Researcher: The target is an anti-anti-sigma factor from Cryptosporangium: MKDEVRVDGERPEFVPHGDGPPPAAATVSVQNQGDADREAFALVTFVGEIDLGTAPALGDTVLRGTTEATAVVLDLSAVTFLDSAGVRLLDNLVHAYEGRGCVVRLVAPEHGVARFTLTLCAFRSDLVETTVSAARDSLN

The starting binder is a nanobody: QVQLQESGGGLVQAGGSLRLSCAASGSISSIDIGGWYRQAPGKQREFVAISHEEREYYAGSVKGRFTISRDNAKNTVYLQMNSLEPEDTAVYYCNVRDGYDSYWGQGTQVTVSA

Computed backbone of the complex, before any changes:
Amino acid sequence: MKDEVRVDGERPEFVPHGDGPPPAAATVSVQNQGDADREAFALVTFVGEIDLGTAPALGDTVLRGTTEATAVVLDLSAVTFLDSAGVRLLDNLVHAYEGRGCVVRLVAPEHGVARFTLTLCAFRSDLVETTVSAARDSLN
Amino acid sequence: QVQLQESGGGLVQAGGSLRLSCAASGSISSIDIGGWYRQAPGKQREFVAISHEEREYYAGSVKGRFTISRDNAKNTVYLQMNSLEPEDTAVYYCNVRDGYDSYWGQGTQVTVSA
């Protein structure tokens, strides 16, 4: 089952008529993963901008969607903007997961927006992998 | 093994258009996330556009001028670039995720002359 929430950071002055929903600044989805040979984990996929405007709703959604998980992979592959407020969100998530005994890993591909920011902020490199496959392998 | 091949770059006058293609081949069943990044000389690689599911995301500097699209049957991602400006000059890189792993192309040069 895939759960997804759209979070708007800044809204346009108007709402277009007749054409689909307004663009979302960010989305996050939670997918339960696992197979016969591996431990199950929650794959959390972030897309778009993680900043002061989007972080609180994204954080609430992620924590509520992973209450039963014993392992979580936070996938930042499609993050298009990550600032200090976004890094604070990620740090808060790590703290929350570690506090309840949940193993957490982050995915930030080489050359991606998230990798650059996490490196500049000296984020815990022991938790950051380049691919979901590598993060999954590190959980065992 | 997955290989990405970008094409469609080249030299164009300001105001012109180019269409970039990125074809994925090898052991790839589908594209989960497709995207384009660019790197100008002496600058960091920057986000241009991402397509995920039915949503598209663009850098502010290219909104309204660039359109990302894809053909899932061909495992190909496209970038239509209209109203090109000299500031769009860069090497353009395709990036795709197949659900778990990400792959980068070799890059294609786009040069926009005044």
């Amino acid at each position: 089952m895939k759960d997804e929430v759209r979070v708007d950071g800044e809204r346009p002055e108007f709402v277009p008529h007749g054409d689909g929903p307004p663009p979302a600044a960010a989305t996050v989805s939670v997918q339960n993963q696992g197979d016969a040979d591996r431990e199950a984990f929650a794959l959390v996929t972030f897309v778009g901008e993680i900043d002061l405007g989007t972080a609180p709703a994204l954080g609430d959604t992620v924590l509520r969607g992973t209450t039963e998980a014993t392992a979580v992979v936070l996938d930042l592959s499609a993050v298009t903007f990550l600032d200090s407020a976004g890094v604070r969100l990620l740090d808060n998530l790590v703290h929350a997961y570690e506090g309840r005994g949940c193993v957490v890993r982050l995915v930030a591909p080489e050359h991606g927006v998230a990798r650059f920011t996490l490196t500049l902020c000296a984020f815990r490199s022991d938790l950051v992998e380049t691919t979901v496959s590598a993060a999954r392998d590190s959980l065992n | 093994q997955v290989q990405l091949q970008e094409s469609g770059g080249g030299l164009v006058q300001a105001g012109g258009s180019l269409r970039l293609s990125c074809a994925a081949s090898g052991s790839i069943s589908s594209i989960d996330i497709g995207g384009w990044y660019r790197q100008a000389p002496g600058k960091q690689r920057e986000f241009v556009a991402i397509s995920h599911e039915e949503r598209e995301y663009y850098a502010g500097s290219v909104k309204g001028r660039f359109t990302i699209s894809r053909d899932n049957a061909k495992n190909t991602v496209y970038l239509q670039m209209n109203s090109l400006e000299p500031e769009d000059t860069a090497v353009y890189y395709c990036n795709v995720r197949d659900g778990y792993d990400s792959y980068w192309g070799q890059g294609t040069q786009v040069t926009v002359s005044a």

Where do they meet?

Modeller: Mainly along the target's strands and nearby loops. The binder's CDR2 loop covers target Thr27, Val47, Gly48 and Ala78, while CDR3 reaches target Gln33, Asp75, Val132 and Ser133. Numbering is sequential along each chain, with no antibody scheme. All structures and outcomes here are computed predictions, untested by experiment. Each variant is compared with the template, the best design so far.

Researcher: Does the binder bind better with Arg55 to Thr, Tyr57 to Asn, Tyr100 to Leu and Ser102 to Asp?

Modeller: No, predicted binding is far worse. In the template, Arg55 rests on target Thr27, Tyr57 covers target Val47 and Gly48, and Tyr100 hydrogen-bonds to target Gln33. The variant cannot be placed reliably, and no single mutation can be blamed.

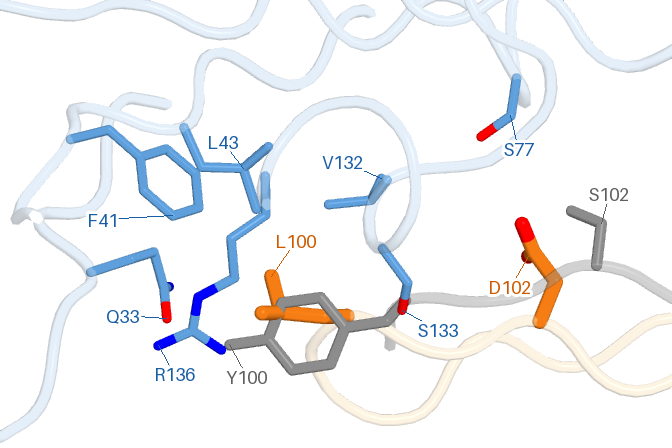
Tyr100 to Leu and Ser102 to Asp, with old side chains gray, new ones orange, and target residues including Gln33 and Val132 blue. In every panel, a dashed line is a polar contact in that particular model; only those that persist from model to model count as bonds in the text.

Researcher: Do Ile33 to Ser, Arg55 to Gln, Tyr57 to Phe and Gly99 to Leu damage the interface?

Modeller: No, binding is predicted to hold. Position 33 loses target Ala78 and Gln55 only grazes the surface, but Leu99 gains target Leu43 and Phe57 adds target Thr80. Gains and losses may cancel. The template stays.

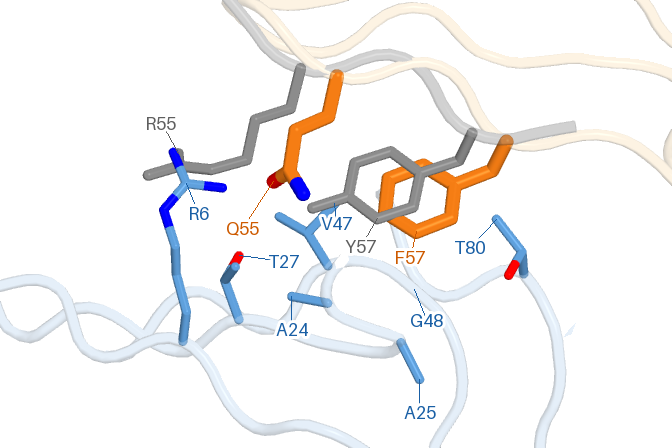
Tyr57 to Phe and Arg55 to Gln, with target Arg6, Thr27, Val47 and Thr80.

Researcher: True or false: Ser30 to Asn with Tyr57 to Phe changes binding very little.

Modeller: True, as modelled. Position 30 has no lasting contact either way, and Phe57 covers target Val47 and Gly48 as tyrosine does, suggesting the hydroxyl is dispensable. Neither mutation is kept.

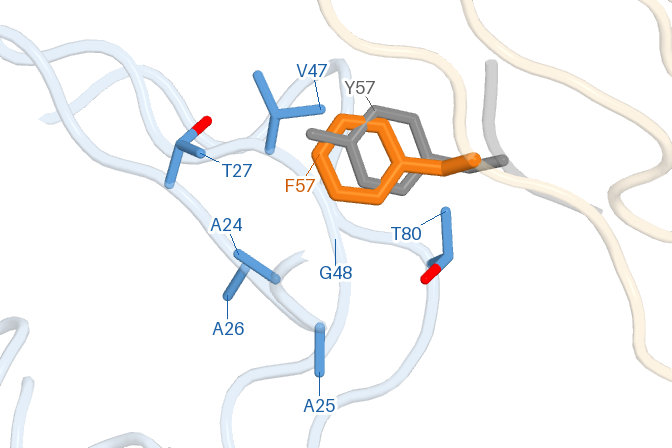
Tyr57 to Phe, with target Val47 and Gly48.

Researcher: With Glu53 to Trp and Arg97 to Leu, does the binder become less sticky?

Modeller: Yes, far less sticky in the prediction, with no dependable pose. Leucine cannot replace Arg97's salt bridge to target Asp75, a plausible cause, though the bulky tryptophan may also contribute. Both are dropped.

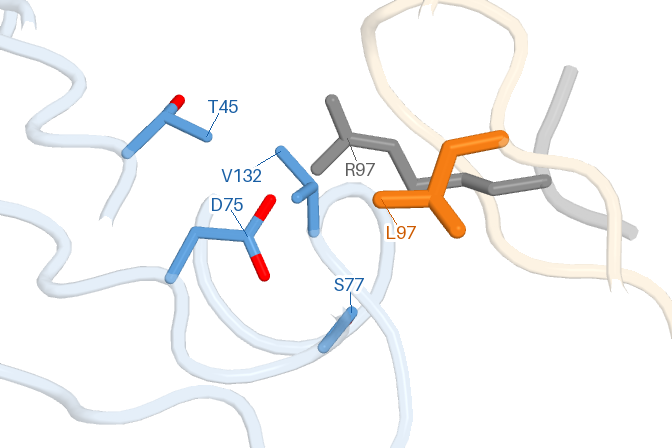
Arg97 to Leu, with target Thr45, Asp75 and Ser77.

Researcher: Is binding better with Glu53 to Leu and Tyr57 to Phe?

Modeller: Yes, it is predicted to be better, and this becomes the template. Glu53 sits near the similarly negative target Glu4, whereas Leu53 lies against target Arg6, with a backbone hydrogen bond to it. Phe57 extends across target Ala25, Ala26 and Thr27, and His52 gains a hydrogen bond to that threonine, although Ile33 and framework residues Gln44 and Arg45 lose contacts. Since Phe57 changes little alongside Asn30, relief of repulsion at 53 seems the likelier explanation.

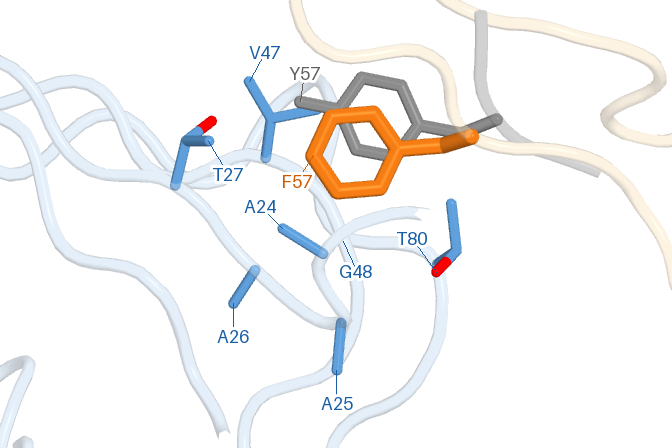
Tyr57 to Phe, with target Ala25, Ala26, Thr27 and Val47.

Researcher: Can you tell me whether His52 to Glu with Phe57 to Tyr damages the interface?

Modeller: Yes, predicted binding suffers badly, so the template stands. No trustworthy pose emerges. His52 hydrogen-bonds to target Thr27 and leans on target Val47, where a carboxylate may be unwelcome. The starting design tolerates Tyr57, making Glu52 the stronger suspect.

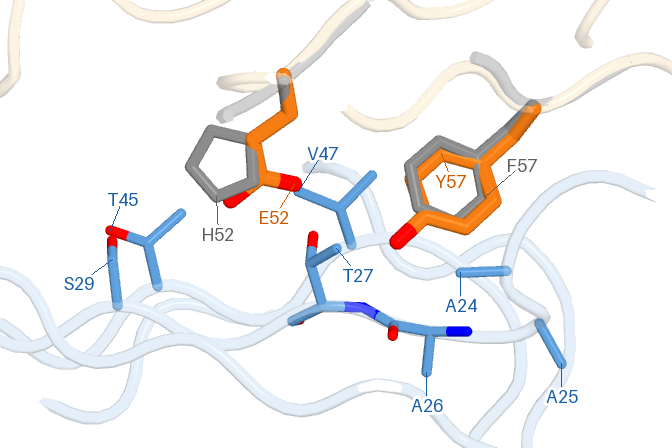
Phe57 to Tyr and His52 to Glu, laid onto the template's pose, with target Thr27 and Val47.

Researcher: True or false: Leu53 to Tyr, Arg55 to Lys, Arg97 to Asp and Gly99 to Val make little difference.

Modeller: False; computed binding deteriorates sharply, and none is kept. Arg97 pairs with target Asp75 and hydrogen-bonds to target Thr45, so aspartate could turn attraction into repulsion. With four mutations and no settled pose, that remains an inference.

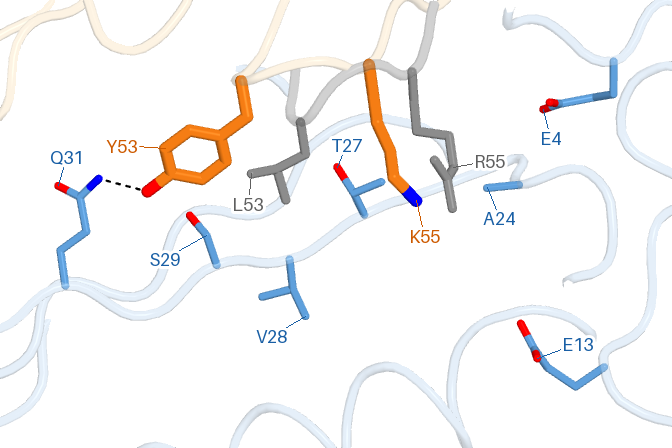
Arg55 to Lys and Leu53 to Tyr, with target Glu4, Ala24 and Thr27.

Researcher: Does Tyr100 to Leu alone make the binder less sticky?

Modeller: No, it is predicted to become stickier, and Leu100 joins the template. This CDR3 position keeps its packing against target Gln33, Val132 and Arg136, exchanges target Leu43 for Phe41, and gives up a hydrogen bond to target Arg136. A smaller nonpolar side chain apparently fits this largely hydrophobic patch better. The first variant also contains this mutation, so a poor combination can hide a useful change.

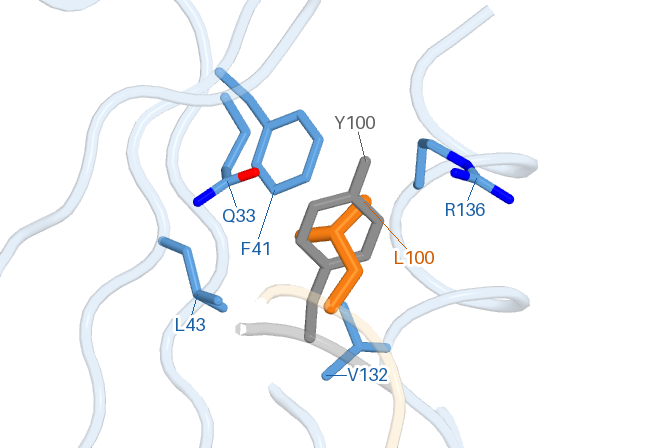
Tyr100 to Leu, with target Gln33, Phe41, Val132 and Arg136.

Researcher: Does it bind better with Asp32 to Asn, Leu53 to Pro, Gly99 to Asp and Asp101 to Ser?

Modeller: No, far worse by prediction, and all are discarded. In the template Leu53 now rests on target Thr27, while the other three only brush the target. Proline might distort CDR2, or Asp99 might bring charge beside target Leu43, but there is no reliable pose to tell.

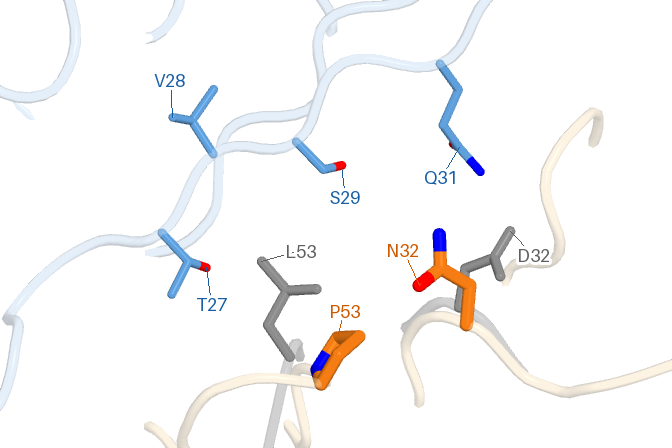
Leu53 to Pro and Asp32 to Asn, laid onto the template's pose, with target Thr27, Ser29 and Gln31.

Researcher: Would Ile33 to Leu, Ile50 to Val, Leu53 to Ile and Arg55 to Leu harm the interface?

Modeller: Yes, binding is expected to suffer greatly, leaving the template unchanged. Ile50 meets target Val47, and Leu53 and Arg55 meet target Thr27. Even similar hydrophobic side chains differ in length and branching, which could spoil that fit, though the variant's placement is too uncertain to show it.

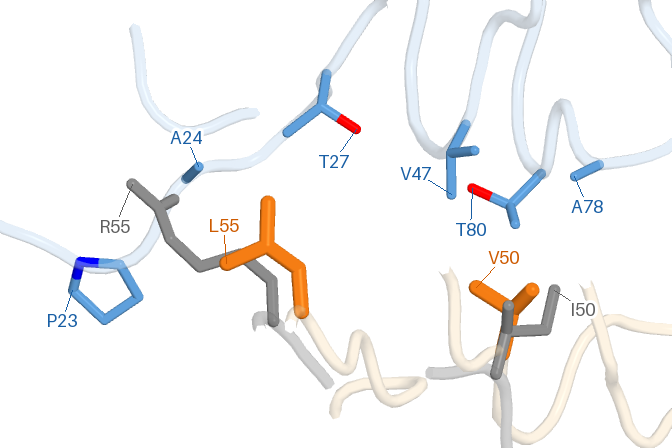
Arg55 to Leu and Ile50 to Val, with target Ala24, Thr27 and Val47.

Researcher: True or false: binding hardly changes with Ile33 to Leu, His52 to Trp, Phe57 to Val and Arg97 to Asn.

Modeller: False; modelled binding falls steeply, with no credible pose, and the template stays. His52's hydrogen bond, Phe57's broad packing and Arg97's salt bridge are all at risk together, so their effects cannot be separated.

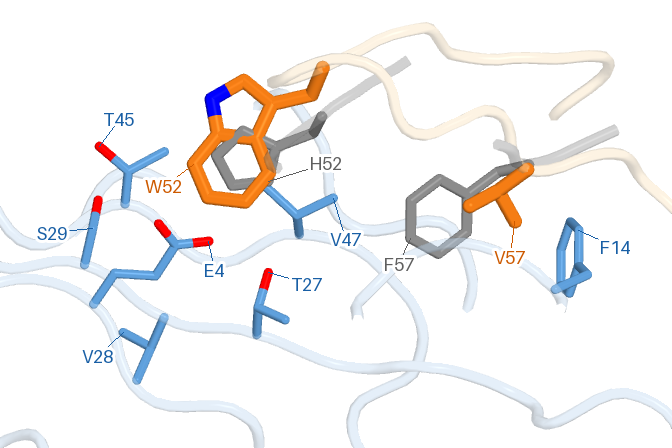
His52 to Trp and Phe57 to Val, with target Thr27, Ser29 and Val47.

Researcher: With Ser30 to Asn and Arg55 to Glu, is the binder less sticky?

Modeller: No, the prediction is stickier, and both carry forward. Glu55 keeps arginine's contacts with target Ala24 and Thr27 and adds a salt bridge to target Arg6. Position 30 still makes no steady contact, so the charge reversal probably explains the gain, although it is not tested alone.

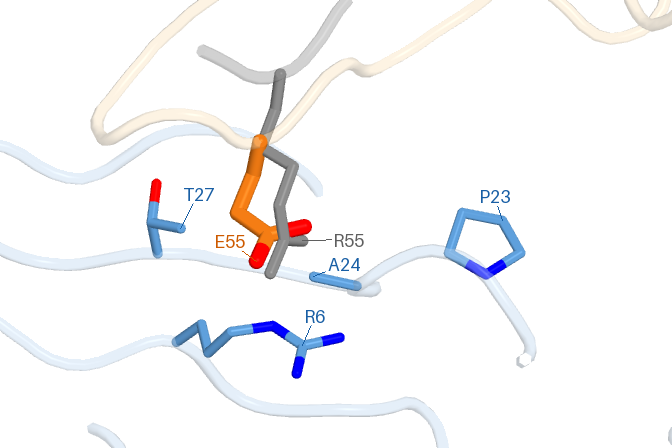
Arg55 to Glu, with target Arg6, Ala24 and Thr27.

Researcher: Do Asp32 to Asn and Ile33 to Val improve binding?

Modeller: No, predicted binding is about the same, so neither is adopted. In CDR1, light touches become a hydrogen bond from Asn32 to target Gln31 and packing of Val33 against target Val47. His52 also gains contacts, but Arg97 loses its hydrogen bond to target Thr45 and Leu100 leaves target Val132, perhaps offsetting the gains.

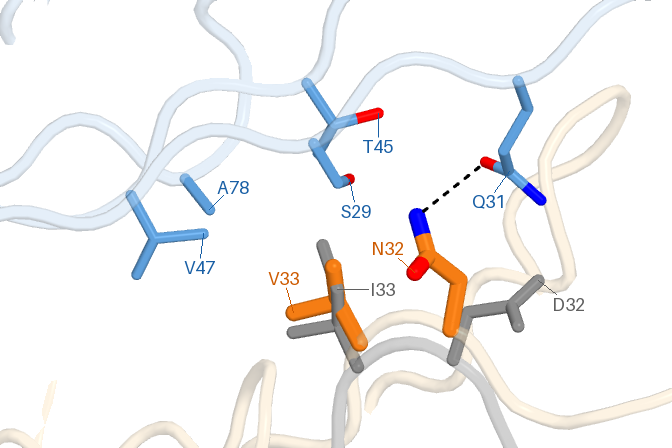
Ile33 to Val and Asp32 to Asn, with target Gln31 and Val47.

Researcher: Can you say whether His52 to Leu with Glu55 to Gln damages the interface?

Modeller: Yes, computed binding suffers severely, and both are dropped. No dependable pose remains. Leucine cannot make histidine's hydrogen bond to target Thr27, and neutral glutamine cannot form the salt bridge to target Arg6. Either loss could matter.

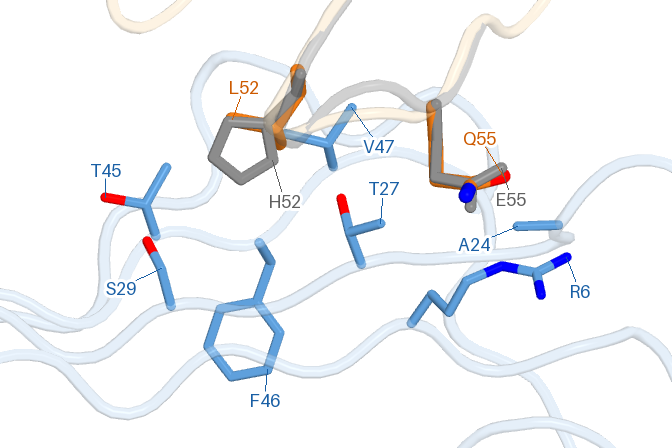
Glu55 to Gln and His52 to Leu, laid onto the template's pose, with target Arg6, Thr27 and Val47.

Researcher: True or false: Asp32 to Asn, Ile33 to Val, Asp98 to Gly and Ser102 to Asp change binding very little.

Modeller: False; predicted binding improves, and all four enter the template. Asn32 hydrogen-bonds to target Ser29 and Gln31, where aspartate only grazes the latter, while position 33 stays marginal. His52 gains a hydrogen bond to target Ser29 and more packing, though Arg97 loses its bond to target Thr45 and Leu100 leaves target Gln33. The CDR1 pair alone changes little, so Gly98, Asp102 or both seem to contribute. Neither position steadily touches the target before or after, so direct contacts do not explain how.

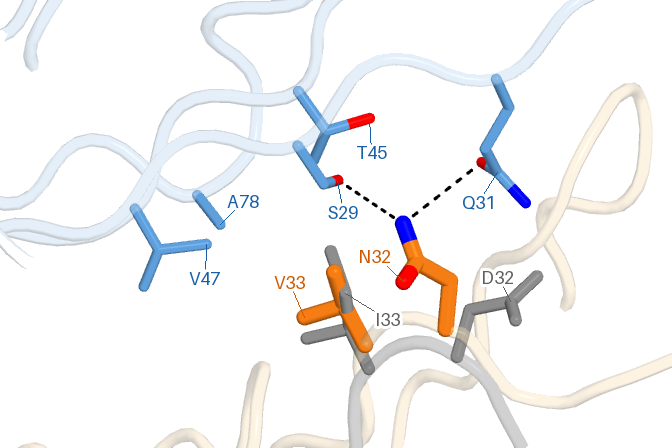
Asp32 to Asn and Ile33 to Val, with target Ser29, Gln31 and Val47.

Researcher: Which design is best overall?

Modeller: That variant, predicted to bind far better than the start, with a confidently modelled interface: QVQLQESGGGLVQAGGSLRLSCAASGSISNINVGGWYRQAPGKQREFVAISHLEEEFYAGSVKGRFTISRDNAKNTVYLQMNSLEPEDTAVYYCNVRGGLDDYWGQGTQVTVSA

It carries Asn30, Asn32, Val33, Leu53, Glu55, Phe57, Gly98, Leu100 and Asp102.

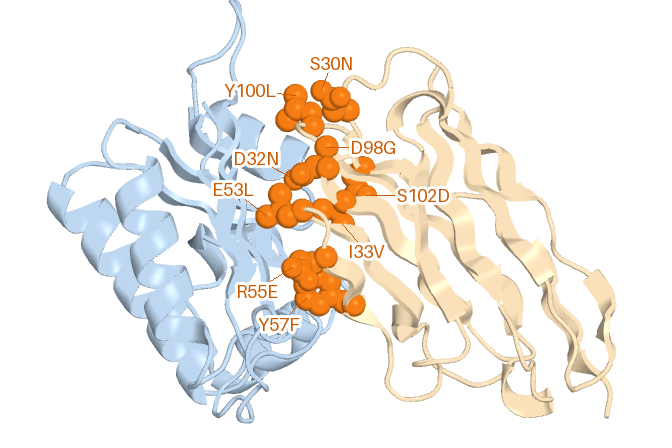
The final complex, with the target pale blue, the binder pale orange and side chains that differ from the start as orange spheres.

Researcher: What does this target want from a binder?

Modeller: The predictions favor complementary charges: Arg97 against target Asp75, Glu55 against target Arg6, and uncharged Leu53 beside target Glu4. They favor hydrogen-bonding side chains, His52 and Asn32, along the target strand bearing Thr27, Ser29 and Gln31. Nonpolar packing completes the interface, with Phe57's ring over target Val47 and Gly48, Ile50 on target Val47 and Ala78, Phe47 on target Thr80, and Leu100 against target Arg136.

They argue against placing like charges together and against replacing His52 or Arg97. Every variant that replaces either is predicted to bind far worse, though each also carries other mutations.